User: The target is the BL00235/CARNS1 N-terminal domain-containing protein from Bartonella.

Target sequence: MKKLALVCQRNAKLPFIFEAAKAANIELVMIYDIAENAPIQLPAAVTSTWQLPVFDHPDLALDVFAAGVKERNIGGVMTLCEEAIIWTALAAKKNQYSQY

Starting antibody Fv, numbered sequentially along each chain: VH: QVQLVQSGAEVKKPGASVKVSCKASGYTFSNDFIHWVRQAPGQGLEWMGRIALFDDYQKYAPRLQDRVTMTRDTSTSTVYMELSSLRSEDTAVYYCARSNIKSDLSLDVWGQGTTVTVSS VL: DVVMTQSPLSLPVTLGQPASISCKSSQSLVSGRGNNLLNWFQQRPGQSPRRLIYKASNRASGVPDRFSGSGSGTDFTLKISRVEAEDVGVYYCMQTSSGSWTFGQGTRLEIK

The predicted pose of the binder on its target:
């Protein structure tokens, strides 16, 4: 089953996304920015993390994301962080994912 | 100290190909892209594309994508740019320059430039 | 592609006087955290380009403090507070926000 990339750990207050992923048996990949510390205390639905320069090098980050999605079994990308909406939409479009 | 050292000048006829090398020293490849930028005589800078040194990824400027190929040899820390079907307007100085995805480094180190002359 | 437009294209300046170069982008260069993804480069005669400014206003290592960058969104400025003979060359802005990275046309700074 393909995994869902969740961009930006800033909305950790949104446990409903993790509960929905668990209920749907969807595994999550947490993407976090290069200026952030690695996430800790992740819910079981988050099976891996991936650090990308989403804000300082957004165009390069799009390239690195596109290159790594097959190896990481990623089939979608989303965010609940306002500052990452544009980047995430471009990432979804570049990889022909459904938009959220 | 990071350095990018490029191969020497080339003289080519129209229709030929040219392959320019760029060797990185004093720094590891782990998070770098190498970009190629050219400058025709008396003209400005034109970005041609980039290659990731840590993954098998290239991106080319749309104007050049059918003629340019970038490759890497990670064992020698060297990248190559090949431009085919050369025309007189491809006469330029070709630069390599790096960026790093883990820091605020966008084209912070440049090679010395390689002059490519295309003449009949 | 994002179009970068510089003005003036030619800038004769008297030694010791200030110089100002404008760069305008066809779309906003603001990142998701408010950084402006705009760089300034200097190319002295016969040399490779050298980075002067990154993120619109941050001076690169080894760049004299007489160089400063400002602006946001689509409008950016490079200033030299007192021009020295070694400042002769061509100045380029470059965006790193999307697509193919693009340069302005260049501004040739000359001592008059």
């Amino acid at each position: 089953m393909k995994k869902l990339a969740l961009v930006c750990q800033r909305n950790a207050k949104l446990p409903f996304i993790f509960e929905a992923a668990k209920a749907a048996n969807i595994e999550l990949v947490m993407i976090y920015d290069i200026a952030e510390n690695a996430p800790i205390q992740l819910p079981a639905a988050v099976t891996s993390t991936w650090q990308l320069p989403v804000f300082d090098h957004p165009d390069l980050a799009l390239d690195v994301f596109a290159a790594g999605v097959k190896e990481r079994n990623i089939g979608g990308v989303m965010t609940l962080c306002e500052e990452a909406i544009i980047w995430t939409a471009l990432a979804a479009k570049k990889n022909q994912y459904s938009q959220y | 100290q990071v350095q990018l050292v490029q191969s020497g000048a080339e003289v080519k006829k129209p229709g030929a190909s040219v392959k320019v090398s760029c060797k990185a020293s004093g720094y590891t490849f782990s998070n770098d892209f190498i970009h190629w930028v050219r400058q025709a005589p008396g003209q400005g800078l034109e970005w041609m594309g980039r290659i990731a040194l840590f993954d098998d990824y290239q991106k080319y400027a749309p104007r050049l994508q059918d003629r340019v190929t970038m490759t890497r040899d990670t064992s020698t820390s060297t990248v190559y740019m090949e431009l085919s079907s050369l025309r007189s307007e491809d006469t330029a100085v070709y630069y390599c320059a790096r960026s790093n995805i883990k820091s605020d480094l966008s084209l912070d180190v440049w090679g010395q430039g390689t002059t490519v002359t295309v003449s009949s | 592609d994002v179009v970068m437009t510089q003005s003036p294209l030619s800038l004769p300046v008297t030694l010791g006087q200030p110089a100002s170069i404008s760069c305008k982008s066809s779309q906003s260069l603001v990142s998701g955290r408010g950084n402006n993804l705009l760089n300034w480069f200097q190319q002295r005669p016969g040399q490779s380009p050298r980075r002067l400014i990154y993120k619109a206003s941050n001076r690169a290592s080894g760049v004299p403090d007489r160089f400063s960058g400002s602006g946001s969104g689509t409008d950016f400025t490079l200033k030299i507070s007192r021009v020295e003979a070694e400042d002769v060359g061509v100045y380029y802005c470059m965006q790193t926000s999307s697509g193919s990275w693009t340069f302005g046309q260049g501004t040739r700074l000359e001592i008059k």

Model: Every structure and effect on binding described here comes from a prediction model rather than a laboratory test.

User: I need a binder at least as good as the starting one. Does heavy-chain Leu105 to Val with light-chain Gly32 to Glu clear that bar?

Model: Yes, it is predicted to match it. Val105 packs against target His57, which leucine only grazes, while Glu32 rests on target Phe55 and forms a backbone hydrogen bond with it. These contacts bring no clear gain, so the starting design remains the parent sequence.

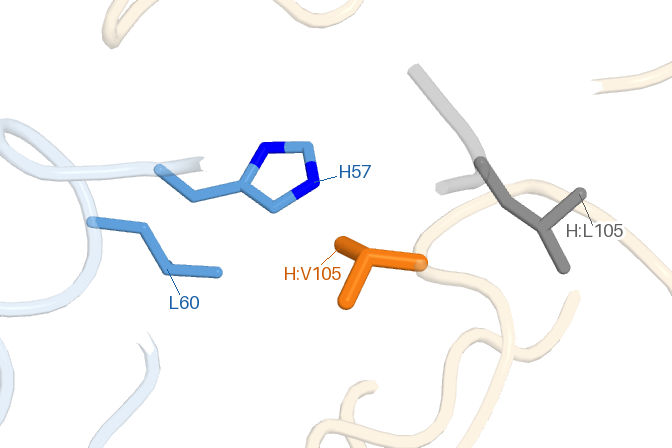
Heavy-chain Leu105 to Val is shown with the old side chain gray, the new one orange, and target His57 and Leu60 blue. Throughout, dashed lines are the polar contacts of just the one model drawn; some don't hold up in repeat predictions, and the text doesn't count them.

User: Is binding lower or higher after heavy-chain Arg50 to Asn and Asp55 to Arg?

Model: Much lower in the prediction, with no reliable placement on the target. Losing Arg50's salt bridges to target Asp59 and Asp63 could be responsible, as could putting a positive charge near target Arg72.

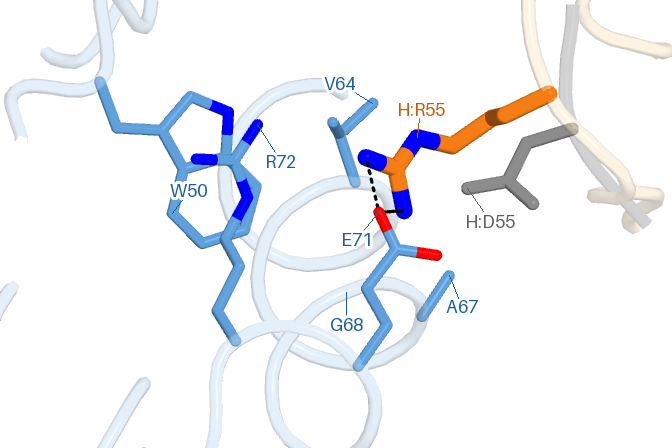
Heavy-chain Asp55 to Arg is shown with target Ala67, Glu71 and Arg72.

User: Is the version with heavy-chain Ile101 to Leu and Lys102 to Ser a better binder than the parent sequence?

Model: Yes, it is predicted to be better, and it becomes the parent sequence. Leu101 keeps the contact with target Pro53 and also reaches target Ile34, while Ser102 gives up lysine's hydrogen bond to target Gln51. Elsewhere, heavy-chain Asp55 gains a salt bridge to target Arg72, and light-chain Lys55 loses one to target Asp56. A better hydrophobic fit may outweigh the polar losses, though neither substitution can be credited alone.

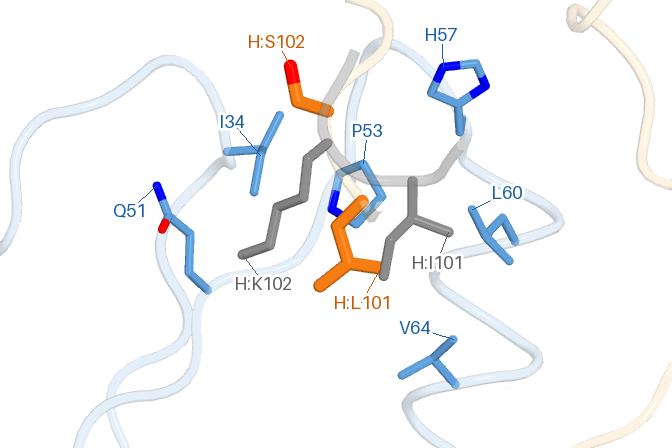
Heavy-chain Ile101 to Leu and Lys102 to Ser are shown with target Ile34, Gln51 and Pro53.

User: Any binding penalty from light-chain Gly32 to Tyr and Arg33 to Phe?

Model: Yes, a large predicted penalty, and no convincing complex forms. In the parent sequence, Gly32 hydrogen-bonds to the backbone of target Phe55, and Arg33 pairs with target Asp33 while lying against Phe55 and Asp56. Phenylalanine cannot make that salt bridge, and two adjacent rings may crowd the loop.

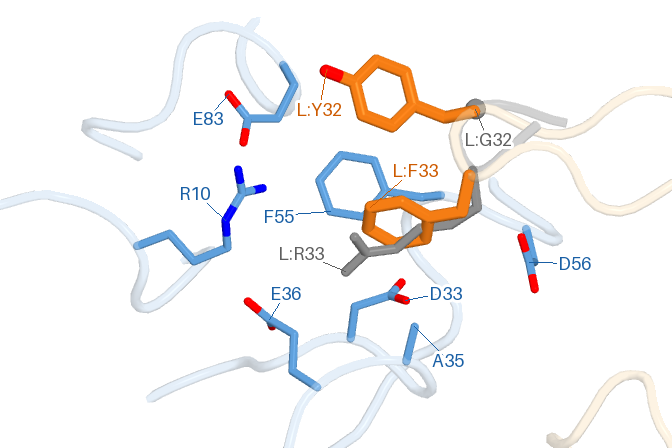
Light-chain Gly32 to Tyr and Arg33 to Phe are shown with target Asp33, Phe55 and Asp56.

User: How does heavy-chain Phe33 to Asp with light-chain Gly32 to Arg change affinity?

Model: It is expected to lower it sharply, leaving the binding mode uncertain. Phe33 covers target Leu60 and Val64, a hydrophobic helix surface that probably suits a carboxylate poorly. Replacing the small, backbone-bonded Gly32 may add to the cost.

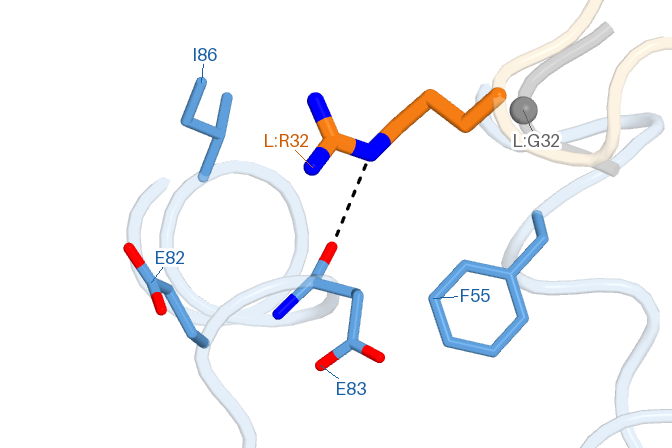
Light-chain Gly32 to Arg is shown with target Phe55, Glu82 and Glu83.

User: Explain what light-chain Arg33 to His and Asn35 to Asp do to binding.

Model: They impair predicted binding. His33 still lies against target Phe55 and Asp56, but the salt bridge to target Asp33 becomes a hydrogen bond. Asp35 loses asparagine's hydrogen bond to target Asp56 and puts two negative charges together, which is probably unfavorable.

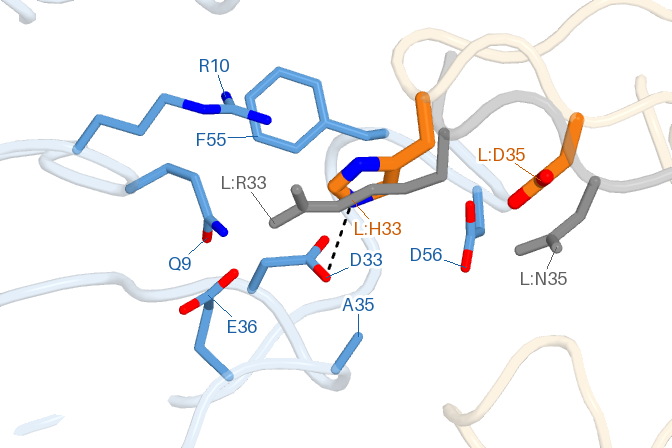
Light-chain Arg33 to His and Asn35 to Asp are shown with target Asp33, Phe55 and Asp56.

User: I need to at least match the parent sequence. Does heavy-chain Phe54 to Tyr with Tyr57 to Trp manage that?

Model: No, it is predicted to fall far short, with no dependable bound structure. Phe54 touches target Val64, and Tyr57 lies along target Leu60, Asp63 and Ala67. Both replacements remain aromatic, so the added hydroxyl or larger ring may fit this helix poorly.

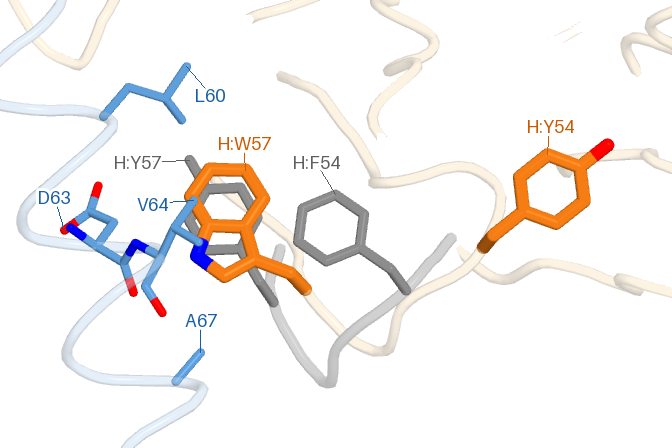
Heavy-chain Phe54 to Tyr and Tyr57 to Trp are shown with target Leu60, Asp63, Val64 and Ala67.

User: Is binding lower or higher after heavy-chain Arg50 to Gly and light-chain Asn35 to Arg?

Model: Far lower, as modelled. Arg35 touches target Asp56 but lacks asparagine's hydrogen bond. Arg50 only brushes target Leu60 in this parent sequence, and Gly50 makes no consistent contact. Heavy-chain Phe54 also loses its contact with target Val64, so Arg50 may help support the neighboring loop.

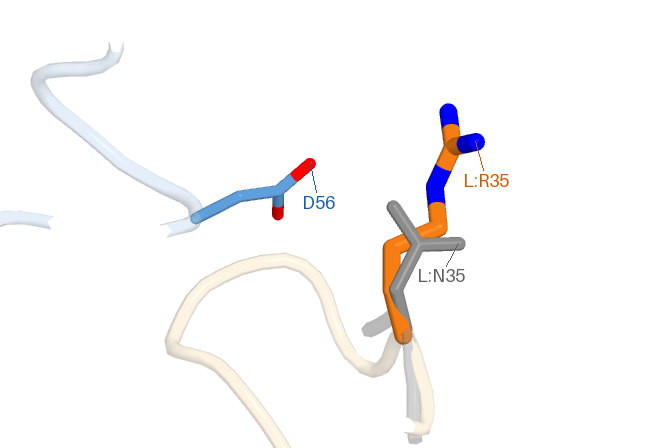
Light-chain Asn35 to Arg is shown with target Asp56.

User: Does light-chain Gly32 to Val with Gly99 to Tyr make a better binder?

Model: No, it is predicted to be on par, and the parent sequence stays. Val32 trades the backbone hydrogen bond with target Phe55 for packing. Tyr99 reaches target Asp59 and Asp63, where glycine makes almost no contact, but heavy-chain Lys59 loses its salt bridge to that Asp63. Gains and losses may cancel.

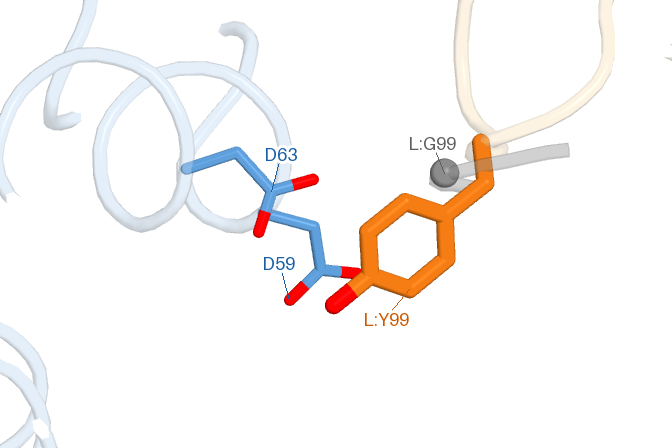
Light-chain Gly99 to Tyr is shown with target Asp59 and Asp63.

User: Any binding penalty from heavy-chain Tyr57 to Lys with light-chain Gly32 to Leu?

Model: Yes, a severe one in the prediction, which cannot place the antibody reliably. Lysine offers a charge complementary to target Asp63 but probably cannot replace the ring's broad contact with the helix. Leu32 may also disturb the backbone bond to target Phe55.

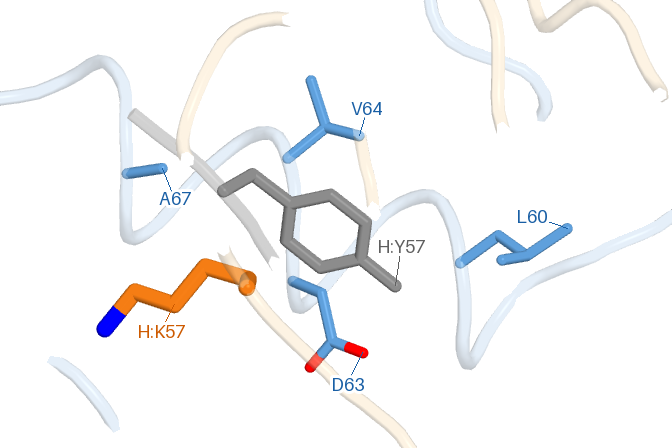
Heavy-chain Tyr57 to Lys is shown with target Leu60, Asp63 and Ala67.

User: How do light-chain Gly32 to Met and Arg33 to Tyr change affinity?

Model: They are expected to lower it. Met32 rests against target Phe55 without the backbone hydrogen bond. Tyr33 spreads over target Asp33, Ala35, Phe55 and Asp56 but forms no salt bridge. Extra packing apparently fails to repay the lost polar interactions.

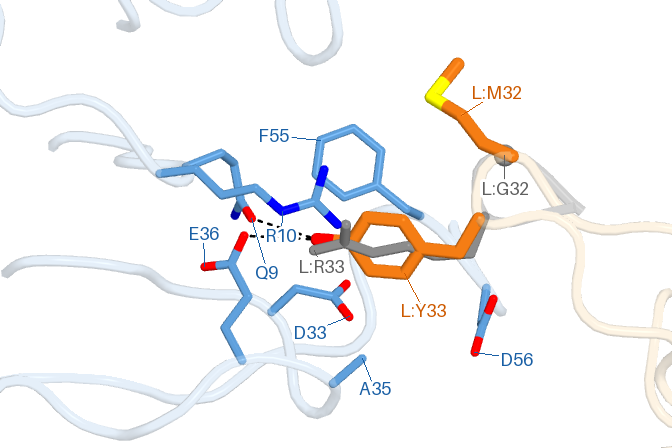
Light-chain Gly32 to Met and Arg33 to Tyr are shown with target Asp33, Ala35, Phe55 and Asp56.

User: Explain what heavy-chain Phe33 to Val and Tyr57 to Arg do to binding.

Model: They greatly impair modelled binding, and no trustworthy complex emerges. Both original rings sit against target Leu60 and its helix neighbors. Valine may be too short, and arginine too polar, to cover that surface.

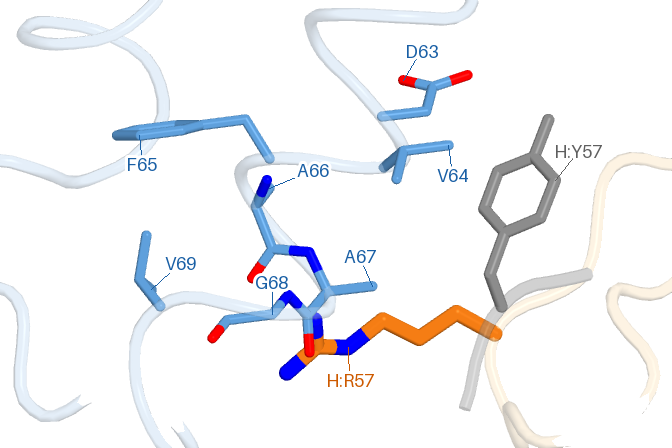
Heavy-chain Tyr57 to Arg is shown near target Asp63, Val64 and Ala67, with the variant laid onto the earlier design's pose.

User: Is heavy-chain Arg50 to Lys with light-chain Arg33 to Gln at least as good as the parent sequence?

Model: No, its predicted binding falls far short, and its position on the target is unresolved. Neutral Gln33 cannot keep the salt bridge to target Asp33. Lys50 preserves the charge of a residue that hardly meets the target, so contacts do not explain any share it has in the loss.

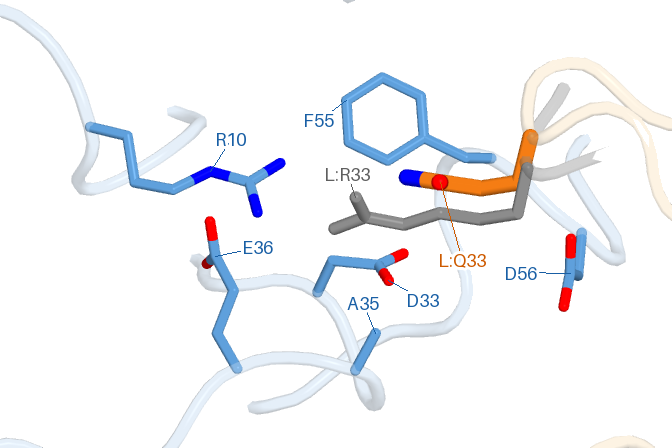
Light-chain Arg33 to Gln is shown with target Arg10, Asp33 and Phe55.

User: Is binding lower or higher after light-chain Thr96 to Asn and Gly99 to Asn?

Model: Higher, by prediction, and this variant becomes the parent sequence. Asn96 keeps the backbone hydrogen bond to target His57 and adds packing against it. Asn99 rests on target Asp59, which glycine only skims, and hydrogen-bonds to target Asp63. Heavy-chain Lys59 loses its salt bridge there, but heavy-chain Leu105 settles against target Pro53, His57 and Leu60. Together, the substitutions may seat both CDR3 loops more snugly.

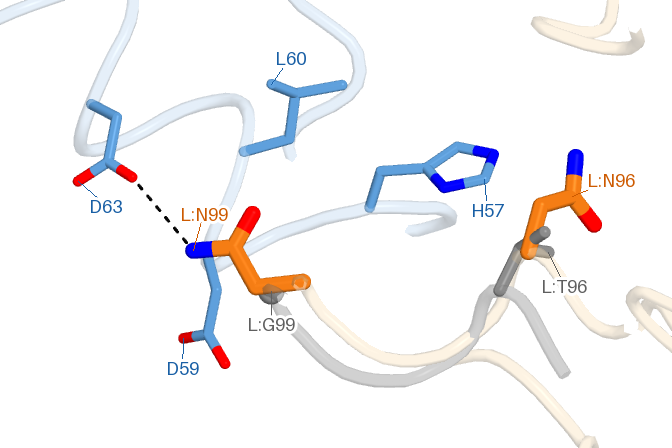
Light-chain Thr96 to Asn and Gly99 to Asn are shown with target His57, Asp59 and Asp63.

User: Is the version with heavy-chain Phe33 to Arg and Leu101 to Val a better binder?

Model: No, it is predicted to be much poorer, with no well-defined binding mode. Arginine would bring charge to the spot where Phe33 covers target Leu60 and Val64, and the shorter valine may lose leucine's reach to target Pro53.

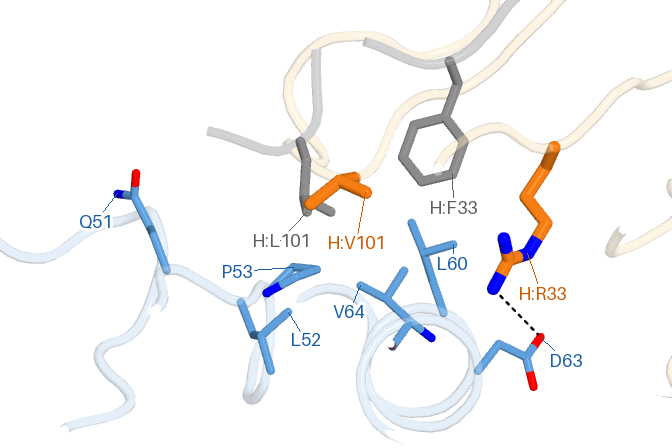
Heavy-chain Phe33 to Arg and Leu101 to Val are shown with target Pro53, Leu60 and Val64.

User: Any binding penalty from heavy-chain Asp56 to Ile and Tyr57 to Arg?

Model: Yes, a large computed penalty. Position 56 makes little contact either way. Arg57 gives up tyrosine's packing against target Leu60 and Asp63 and sits near target Lys94, where repulsion is likely. Heavy-chain Asp55 also loses its salt bridge to target Arg72.

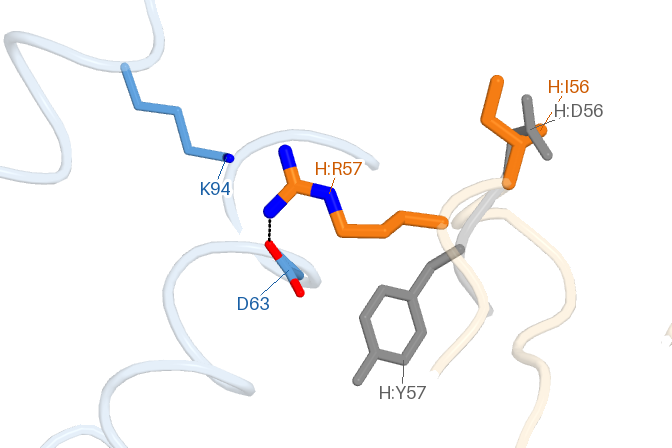
Heavy-chain Asp56 to Ile and Tyr57 to Arg are shown with target Asp63 and Lys94, the old binder laid onto the new pose.

User: How do heavy-chain Phe33 to Met and Tyr57 to Phe change affinity?

Model: They are expected to lower it. Met33 keeps contact with target Leu60 but loses Val64. Phe57 retains target Leu60 and Asp63 and adds Val64 and Ala67, so the contacts do not fully explain the decline. The missing ring at 33 or hydroxyl at 57 may matter.

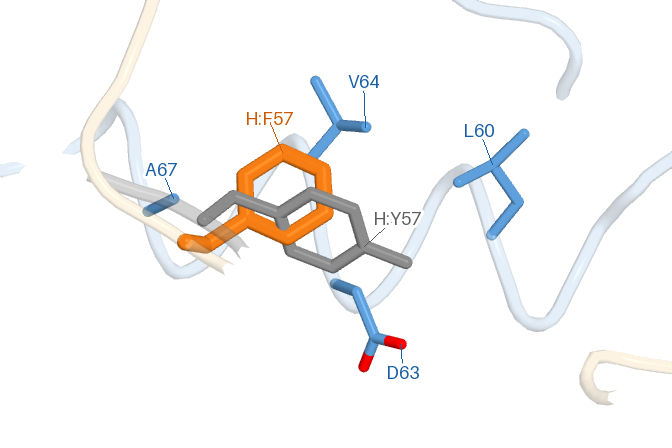
Heavy-chain Tyr57 to Phe is shown with target Leu60, Asp63, Val64 and Ala67.

User: Which design is best overall, and what does this target want from a binder?

Model: The best carries heavy-chain Ile101 to Leu and Lys102 to Ser, plus light-chain Thr96 to Asn and Gly99 to Asn. It is predicted to bind far better than the starting design, with moderate confidence in the interface.

Final sequence: VH: QVQLVQSGAEVKKPGASVKVSCKASGYTFSNDFIHWVRQAPGQGLEWMGRIALFDDYQKYAPRLQDRVTMTRDTSTSTVYMELSSLRSEDTAVYYCARSNLSSDLSLDVWGQGTTVTVSS VL: DVVMTQSPLSLPVTLGQPASISCKSSQSLVSGRGNNLLNWFQQRPGQSPRRLIYKASNRASGVPDRFSGSGSGTDFTLKISRVEAEDVGVYYCMQNSSNSWTFGQGTRLEIK

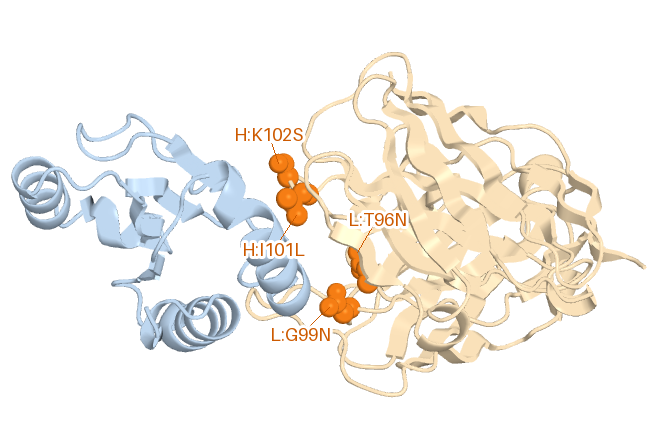
The whole complex is shown with the target pale blue, the binder pale orange, and side chains that differ from the start as orange spheres.

The predictions favor aromatic heavy-chain Phe33, Phe54 and Tyr57 against the target helix bearing Leu60, Asp63 and Val64, with heavy-chain Asp55 pairing with target Arg72. They also favor hydrophobic heavy-chain Leu101 and Leu105 around target Pro53, alongside a small Ser102.

On the light chain, they favor well-matched polar groups: Arg33 for target Asp33, Asn35 for target Asp56, Asn96 for target His57 and Asn99 for target Asp63. Light-chain Gly32 bonds to the backbone of target Phe55, although variants containing glutamate or valine there hold level.

The predictions disfavor charged or nonaromatic replacements for heavy-chain Phe33 and Tyr57, and even the variants with conservative ring swaps fare worse. So do those that charge light-chain position 35 or replace light-chain Arg33 or heavy-chain Arg50, despite the latter's scant contact in later designs. Because every step changes two residues, each single-position preference remains an inference.